We start with a nanobody of 113 residues, modelled against a DUF4286 family protein from Gammaproteobacteria.

Here is the target: MQTYTFIVLTNPSEGSEEEYNRWYEEQHIPDLLKVPGVIGAQRFRMAHDPMQANPLWRYLVIYELQTEDPKEVMDEVLRRVGGETMPMSEALDPHLFAVVYEPVSVGGGAP

And here is the starting binder: QVQLVESGGGLVQPGRSLRLSCAASGYTKPFLVMAWYRQAPGKQRELVASILSFGAAYYADSVKGRFTISRDNGKNTVYLQMNSLKPEDTAVYYCNVKSGNYWGQGTQVTVSS

A model of the two together, with the target as the first chain:
Amino acid sequence: MQTYTFIVLTNPSEGSEEEYNRWYEEQHIPDLLKVPGVIGAQRFRMAHDPMQANPLWRYLVIYELQTEDPKEVMDEVLRRVGGETMPMSEALDPHLFAVVYEPVSVGGGAP
Amino acid sequence: QVQLVESGGGLVQPGRSLRLSCAASGYTKPFLVMAWYRQAPGKQRELVASILSFGAAYYADSVKGRFTISRDNGKNTVYLQMNSLKPEDTAVYYCNVKSGNYWGQGTQVTVSS
């Protein structure tokens, strides 16, 4: 078993931020946590953009994955997306970023 | 109103290729998830492949390595490139947009000697 980080950057659709946040918290995060290999999730909102060059996404979710193969976890997520077990919302802007990262070094020597 | 128009089906011999297209109209933003399903006579409709707005794709085990899903967000169009076709791929293929549960009318693919 290996640990991976799944990063998702999103925006609410125009005029739908309240519905987007409700759907994300009450529906989407719980559904993602039911996928085998997804063991944690934390949502974030942009607090400050010092560059002010490309503020493309106002929200971030960091998922922790524990798996032998992150592609298998992502295949299962993709199989569920938009179906009965993982309904999607039109309050989510479809222009988003989603990538799985692996650790490259363990700084500080923490276990 | 969203309308889905499929094309590209036909009769082909085993081992040949077909390319399906599905153009969506009536919506100005890219759909988050576009998909191809198929239904053979007497069987339940099954998901063949799906693709998200940013390009991530899922494939059923029965088609992995032979089929490729792709999309053009500027045209709200999804494609299914079907290579190395087998008689078991014979079915009506349906285009689907998952949010809103929109379906095309289907296009027949027949793989026969």

Numbering runs sequentially along each chain, rather than by an antibody scheme. Every structure, and every verdict on whether binding rises, falls or holds, is computed rather than measured.

At the outset, CDR2 supplies most of the contact. Its L52, A56 and Y58 gather around the target's helical L78, with Y58 also reaching target D75 and R79. Binder S53 hydrogen-bonds to the backbone of target P94, and binder F54 lies against target L96 and A98. From CDR1, L32 meets target M88 and P94, and from CDR3, K98 rests on target G82. Framework K64 forms a salt bridge with target D75, close to the like charge of target K71.

Each candidate is made from, and compared with, the best design so far, which we call the reference.

## Candidate 1

With L32->F, the binder is predicted to hold the target more loosely. The leucine sits against target M88 and P94, whereas the variant cannot be placed reliably. A rigid ring may fit this nonpolar patch poorly, though we have no new contacts to confirm that.

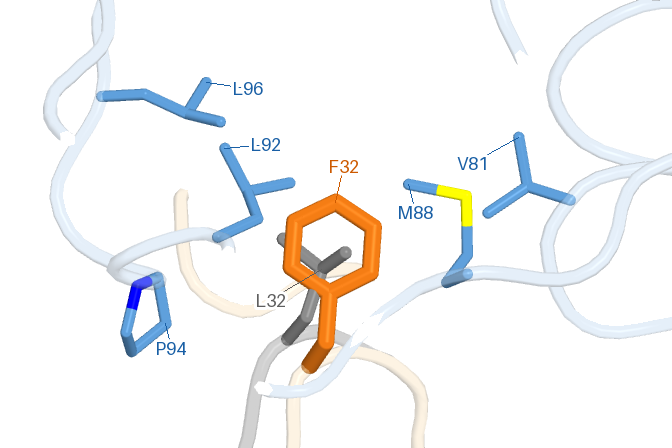
L32->F near target M88, P94 and L96, with the old side chain gray, the new one orange and target residues blue. Throughout, dashed lines are the polar contacts of just the one model drawn; only those that persist from model to model count as bonds in the text.

## Candidate 2

F31->G, in CDR1: predicted binding falls below the reference. The phenylalanine has no stable contact with the target, and the variant's placement is uncertain, so contacts don't explain the loss. Perhaps glycine makes the loop too flexible.

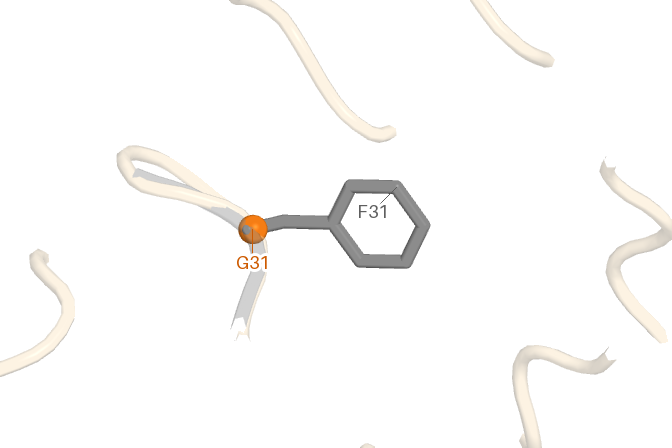
F31->G, with no target residue near enough to draw.

## Candidate 3

Computationally, the binder carrying L32->W/K98->V compares unfavorably with the reference. The original residues touch target M88, P94 and G82, and the variant has no dependable pose. A second aromatic at position 32 fits our suspicion about rings, but losing the lysine could matter too. We keep the starting design.

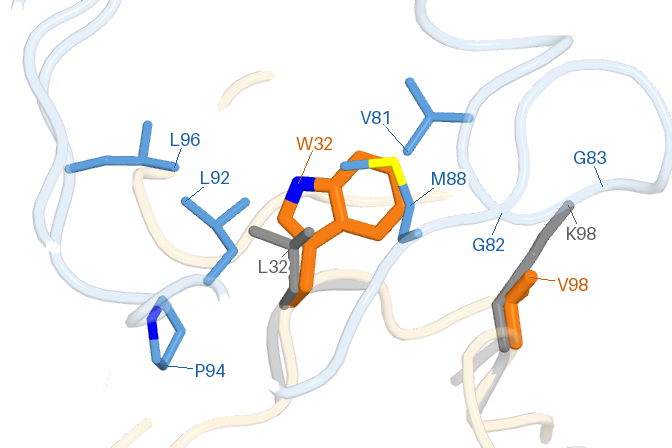
L32->W/K98->V laid onto the earlier design's pose, near target G82, M88 and P94.

## Candidate 4

Once K98->R/G100->K is in place, the binder is expected to bind far more tightly. R98 still rests on target G82, and now also hydrogen-bonds to the backbone of target R79 and V81. Arginine suits that job, since its guanidinium group can donate to several carbonyls at once. K100 forms a salt bridge with target E90, where glycine had no lasting contact.

Both mutations plausibly help, even as binder Y58 loses touch with target D75. This becomes the reference.

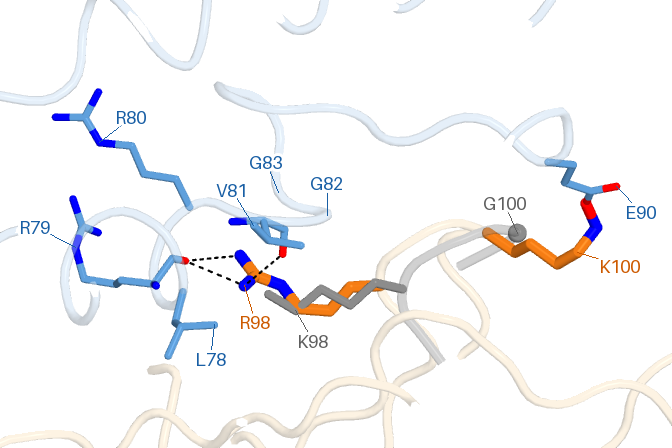
K98->R/G100->K with target R79, V81, G82 and E90.

## Candidate 5

Y27->N/V33->P: modelled binding deteriorates sharply. In the reference, binder Y27 only grazes target E90, while V33 sits against target V81. The variant gives no trustworthy pose. Proline restricts the backbone and removes an amide hydrogen, so it may distort the end of CDR1, but we cannot separate the two mutations.

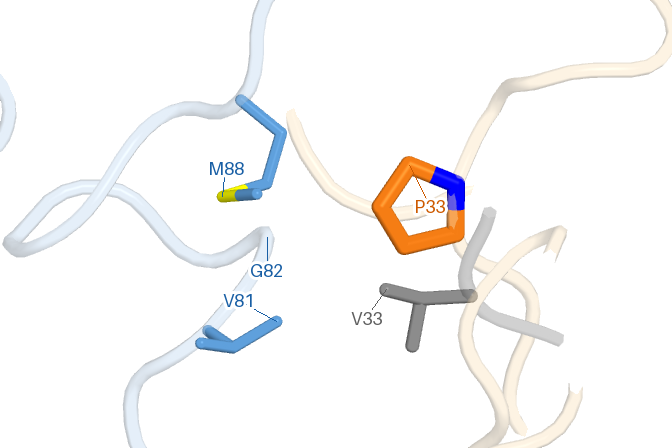
V33->P beside target V81, G82 and M88.

## Candidate 6

In the calculation, V33->F/L52->H fares far worse than the reference. Both original side chains touch target V81, and the leucine also meets target L78. With the variant's position unresolved, we can only infer that a bulky ring and a polar one, together, suit this aliphatic patch badly.

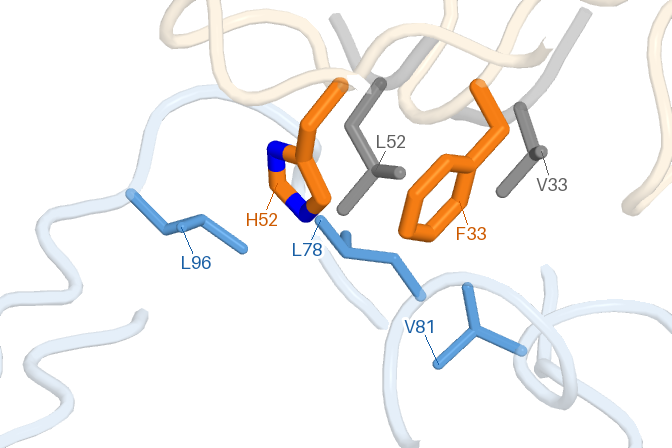
V33->F/L52->H with target L78, V81 and L96.

## Candidate 7

With Y27->P/F54->Y, the predicted grip loosens. Position 27 loses its faint touch on target E90, while Y54 covers target L96 and A98 just as phenylalanine does. Binder L32 and S53 even gain contact with target L92 and P94, respectively. The contacts offer no clear explanation, though a hydroxyl beside nonpolar residues or a constrained CDR1 could be costly.

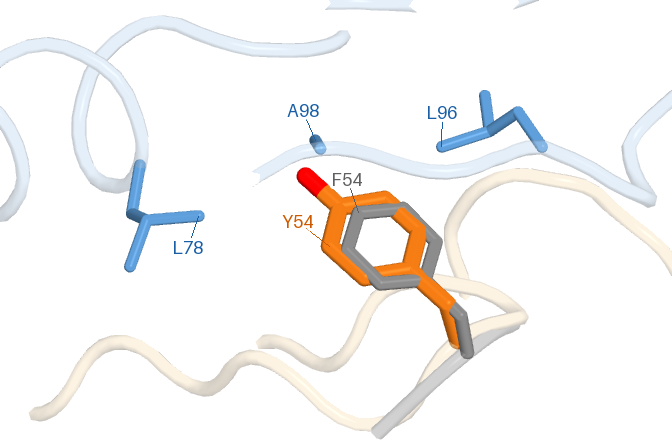
F54->Y near target L78, L96 and A98.

## Candidate 8

S99->T/K100->G: computed binding weakens. Threonine settles against target M88, which serine only brushes, but glycine gives up the salt bridge and nearly all contact with target E90. The likely reading is that a little extra packing cannot make up for leaving that acid without a partner.

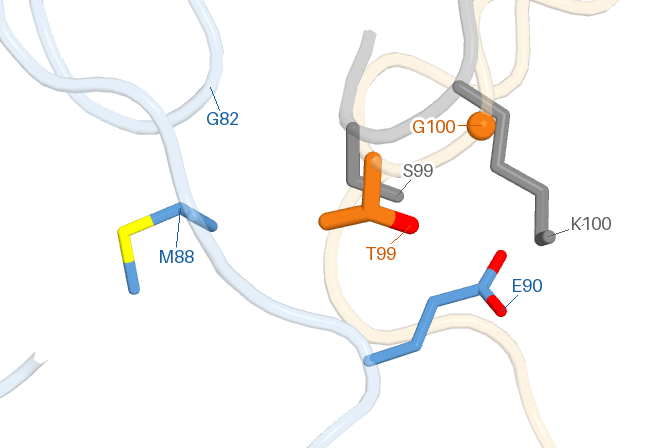
S99->T/K100->G with target G82, M88 and E90.

## Candidate 9

Computationally, the binder carrying S99->N alone compares favorably with the reference. Asparagine, like serine, only skims target G82 and M88, so the contacts leave the gain unexplained. Its amide does offer longer reach for hydrogen bonding. We carry N99 forward.

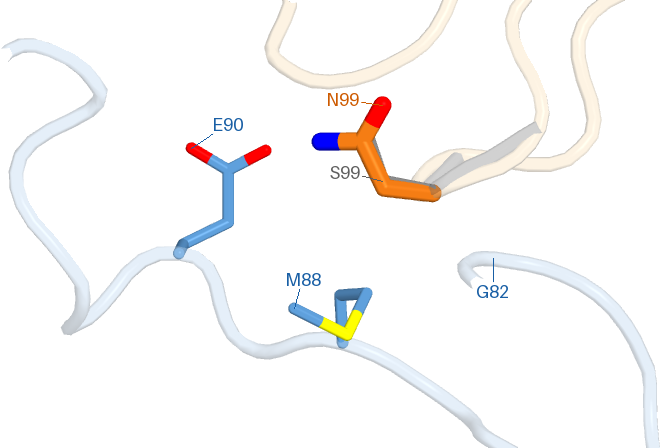
S99->N near target G82, M88 and E90.

## Candidate 10

Once we introduce L52->I/F54->I, the binder is predicted to bind more tightly. I52 keeps target L78 but lets go of V81, and I54 keeps target L96 but lets go of A98. Elsewhere, binder P30 and S53 gain packing against target P94, and binder L32 reaches target L92. The compact, branched side chains may let the binder settle closer to that target loop. This is our new reference.

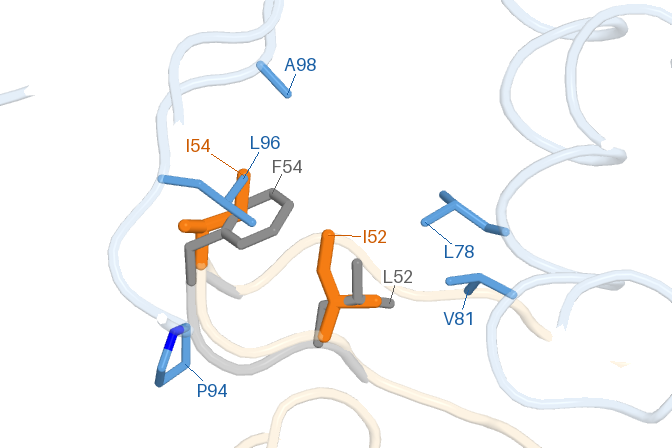
L52->I/F54->I with target L78, V81, P94, L96 and A98.

## Candidate 11

Y27->R/L32->M: predicted binding improves on the reference. R27 turns a marginal contact with target E90 into a salt bridge. Binder K100 loses its own bridge to that acid, while binder N99 gains a hydrogen bond to it.

M32 keeps leucine's contacts with target M88, L92 and P94 and adds L96, plausibly because a flexible, unbranched chain can follow the patch. Either mutation may be responsible, and both go forward.

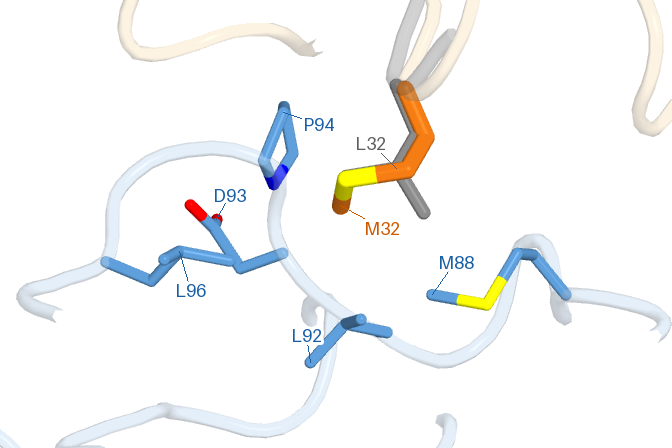
L32->M among target M88, L92, P94 and L96.

## Candidate 12

As modelled, the binder with I54->V/R98->Y falls far short of the reference. Valine still touches target L96. Tyrosine, however, lies against target M88 and E90, abandoning arginine's hydrogen bonds to the backbone of target R79 and V81. Binder N99 and K100 also lose their hold on target E90. That points toward position 98, although the pair doesn't isolate it.

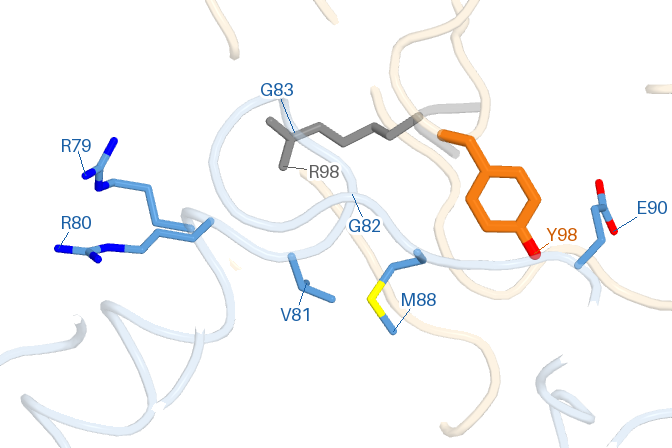
R98->Y with target R79, V81, G82, M88 and E90.

## Candidate 13

With R27->L/M32->L, the binder is expected to bind more loosely. Position 27 loses its salt bridge with target E90, position 32 no longer reaches target L96, and binder P30 slips off target P94. Binder K100 regains its bridge to E90, but apparently that is not enough to offset these losses.

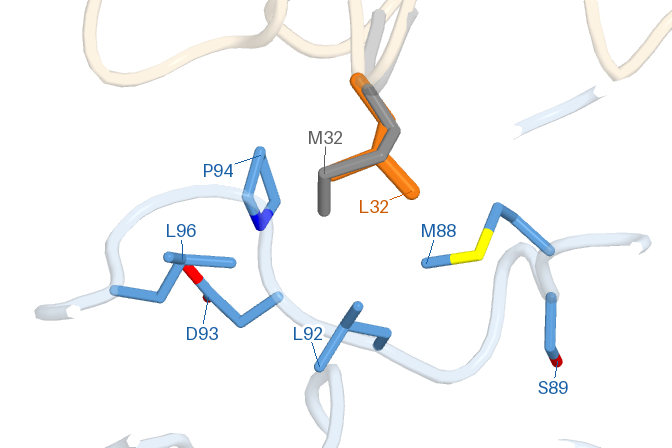
M32->L among target M88, L92, P94 and L96.

## Candidate 14

V33->I/Y58->E: computed binding drops steeply. Glutamate stays against target R79, with no salt bridge evident, and loses the ring's contact with target L78. I33 keeps target V81 and adds M88, which binder M32 now loses. Binder N99 shifts its hydrogen bond from target E90 to the M88 backbone. Uncovering L78 and crowding around M88 are both plausible costs.

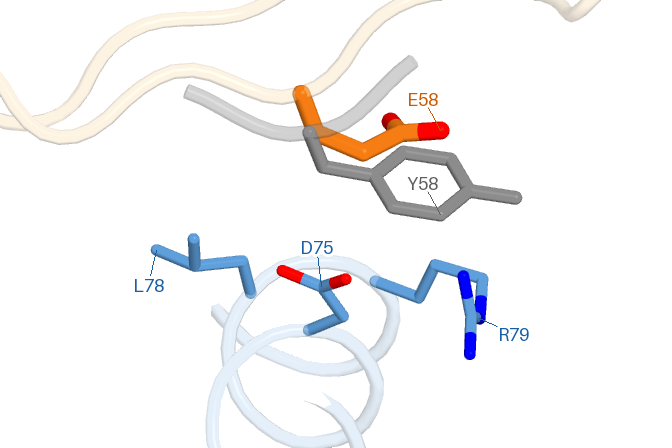
Y58->E beside target D75, L78 and R79.

## Candidate 15

Computationally, the binder carrying Y58->F binds about as well as the reference. Either ring lies against target L78 and R79, which suggests that the aromatic surface does the work and the hydroxyl adds little. The reference keeps its tyrosine.

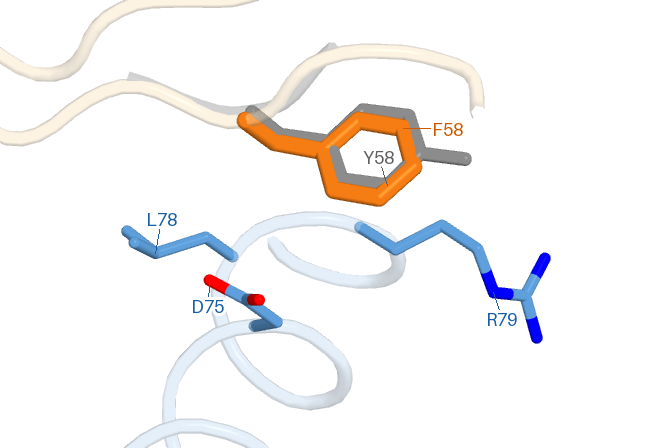
Y58->F beside target D75, L78 and R79.

## Candidate 16

Once M32->T/K100->F is in place, the modelled hold weakens. Threonine retains target M88 but loses L92, P94 and L96, probably because it is too short to span them. F100 touches target E90 as lysine does, but offers no complementary charge, and binder N99 loses its hydrogen bond there. Either mutation could account for the decline.

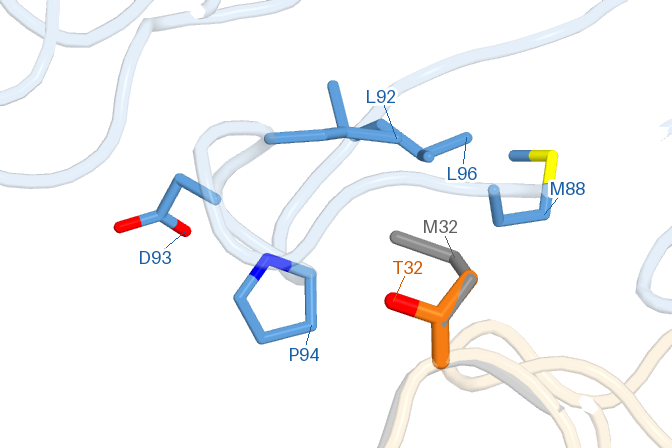
M32->T near target M88, L92, P94 and L96.

## Candidate 17

S53->W/K100->R: predicted binding ends up far below the reference. Arginine preserves the positive charge and the contact with target E90. Tryptophan touches target P94 and H95 but forfeits serine's hydrogen bond to the P94 backbone.

CDR1 suffers too: K29 loses a hydrogen bond to target S13, P30 leaves target P94, and M32 leaves target L96. The bulky indole is the likelier cause, perhaps wedging the surfaces apart.

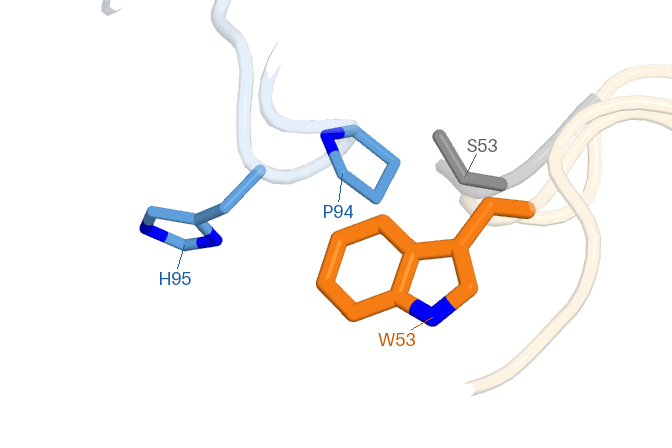
S53->W with target P94 and H95.

## Candidate 18

By computation, A57->T/N99->S compares unfavorably with the reference. Position 57 hardly reaches target L78 with either side chain. S99 stays against target M88 and hydrogen-bonds to its backbone, replacing asparagine's bond to target E90. The result agrees with the earlier preference for asparagine over serine, though the threonine may contribute.

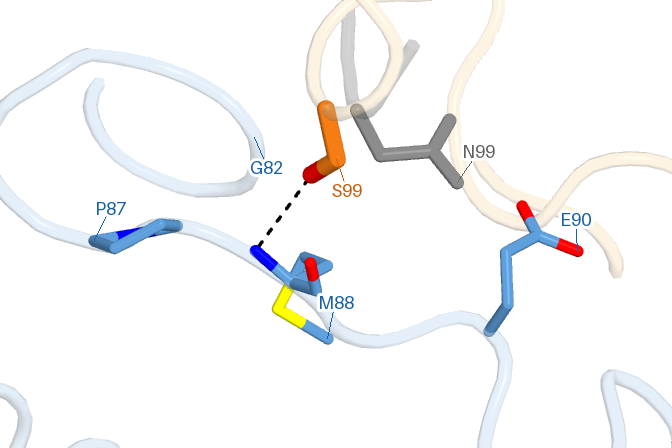
N99->S near target G82, M88 and E90.

## The design and its lessons

Our best design is candidate 11, predicted to bind far better than the start, with a confidently modelled interface. It carries Y27->R/L32->M/L52->I/F54->I/K98->R/S99->N/G100->K.

Here is its sequence: QVQLVESGGGLVQPGRSLRLSCAASGRTKPFMVMAWYRQAPGKQRELVASIISIGAAYYADSVKGRFTISRDNGKNTVYLQMNSLKPEDTAVYYCNVRNKNYWGQGTQVTVSS

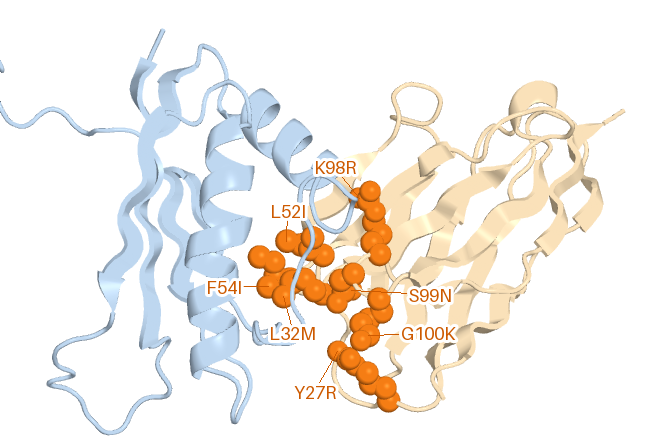
The whole final complex, with the target pale blue, the binder pale orange and side chains that differ from the start as orange spheres.

So what does this target want from a binder? The predictions favor polar anchors around closely fitted nonpolar contacts. Arginine at binder position 98 engages the backbone of target R79 and V81, and a small serine at 53 engages the backbone of target P94. Around target E90, they favor positive charges and hydrogen-bond donors, supplied by binder R27, N99 and K100.

Between those anchors, the favored binder has a flexible methionine at 32 spanning target M88, L92, P94 and L96. It has compact aliphatic residues at 33, 52 and 54 for target V81, L78 and L96, respectively, and tyrosine or phenylalanine at 58 against the target helix.

Most of these preferences are inferred from paired mutations, and only the gain from N99 is isolated. With that caution, the predictions argue against glycine at 31, proline at 27 or 33, aromatic bulk at 32, 33 or 53, a short polar residue at 32, and an acid at 58. They also disfavor giving up the hydrogen bonds to the target backbone, or the charge pairing with target E90, in exchange for extra packing.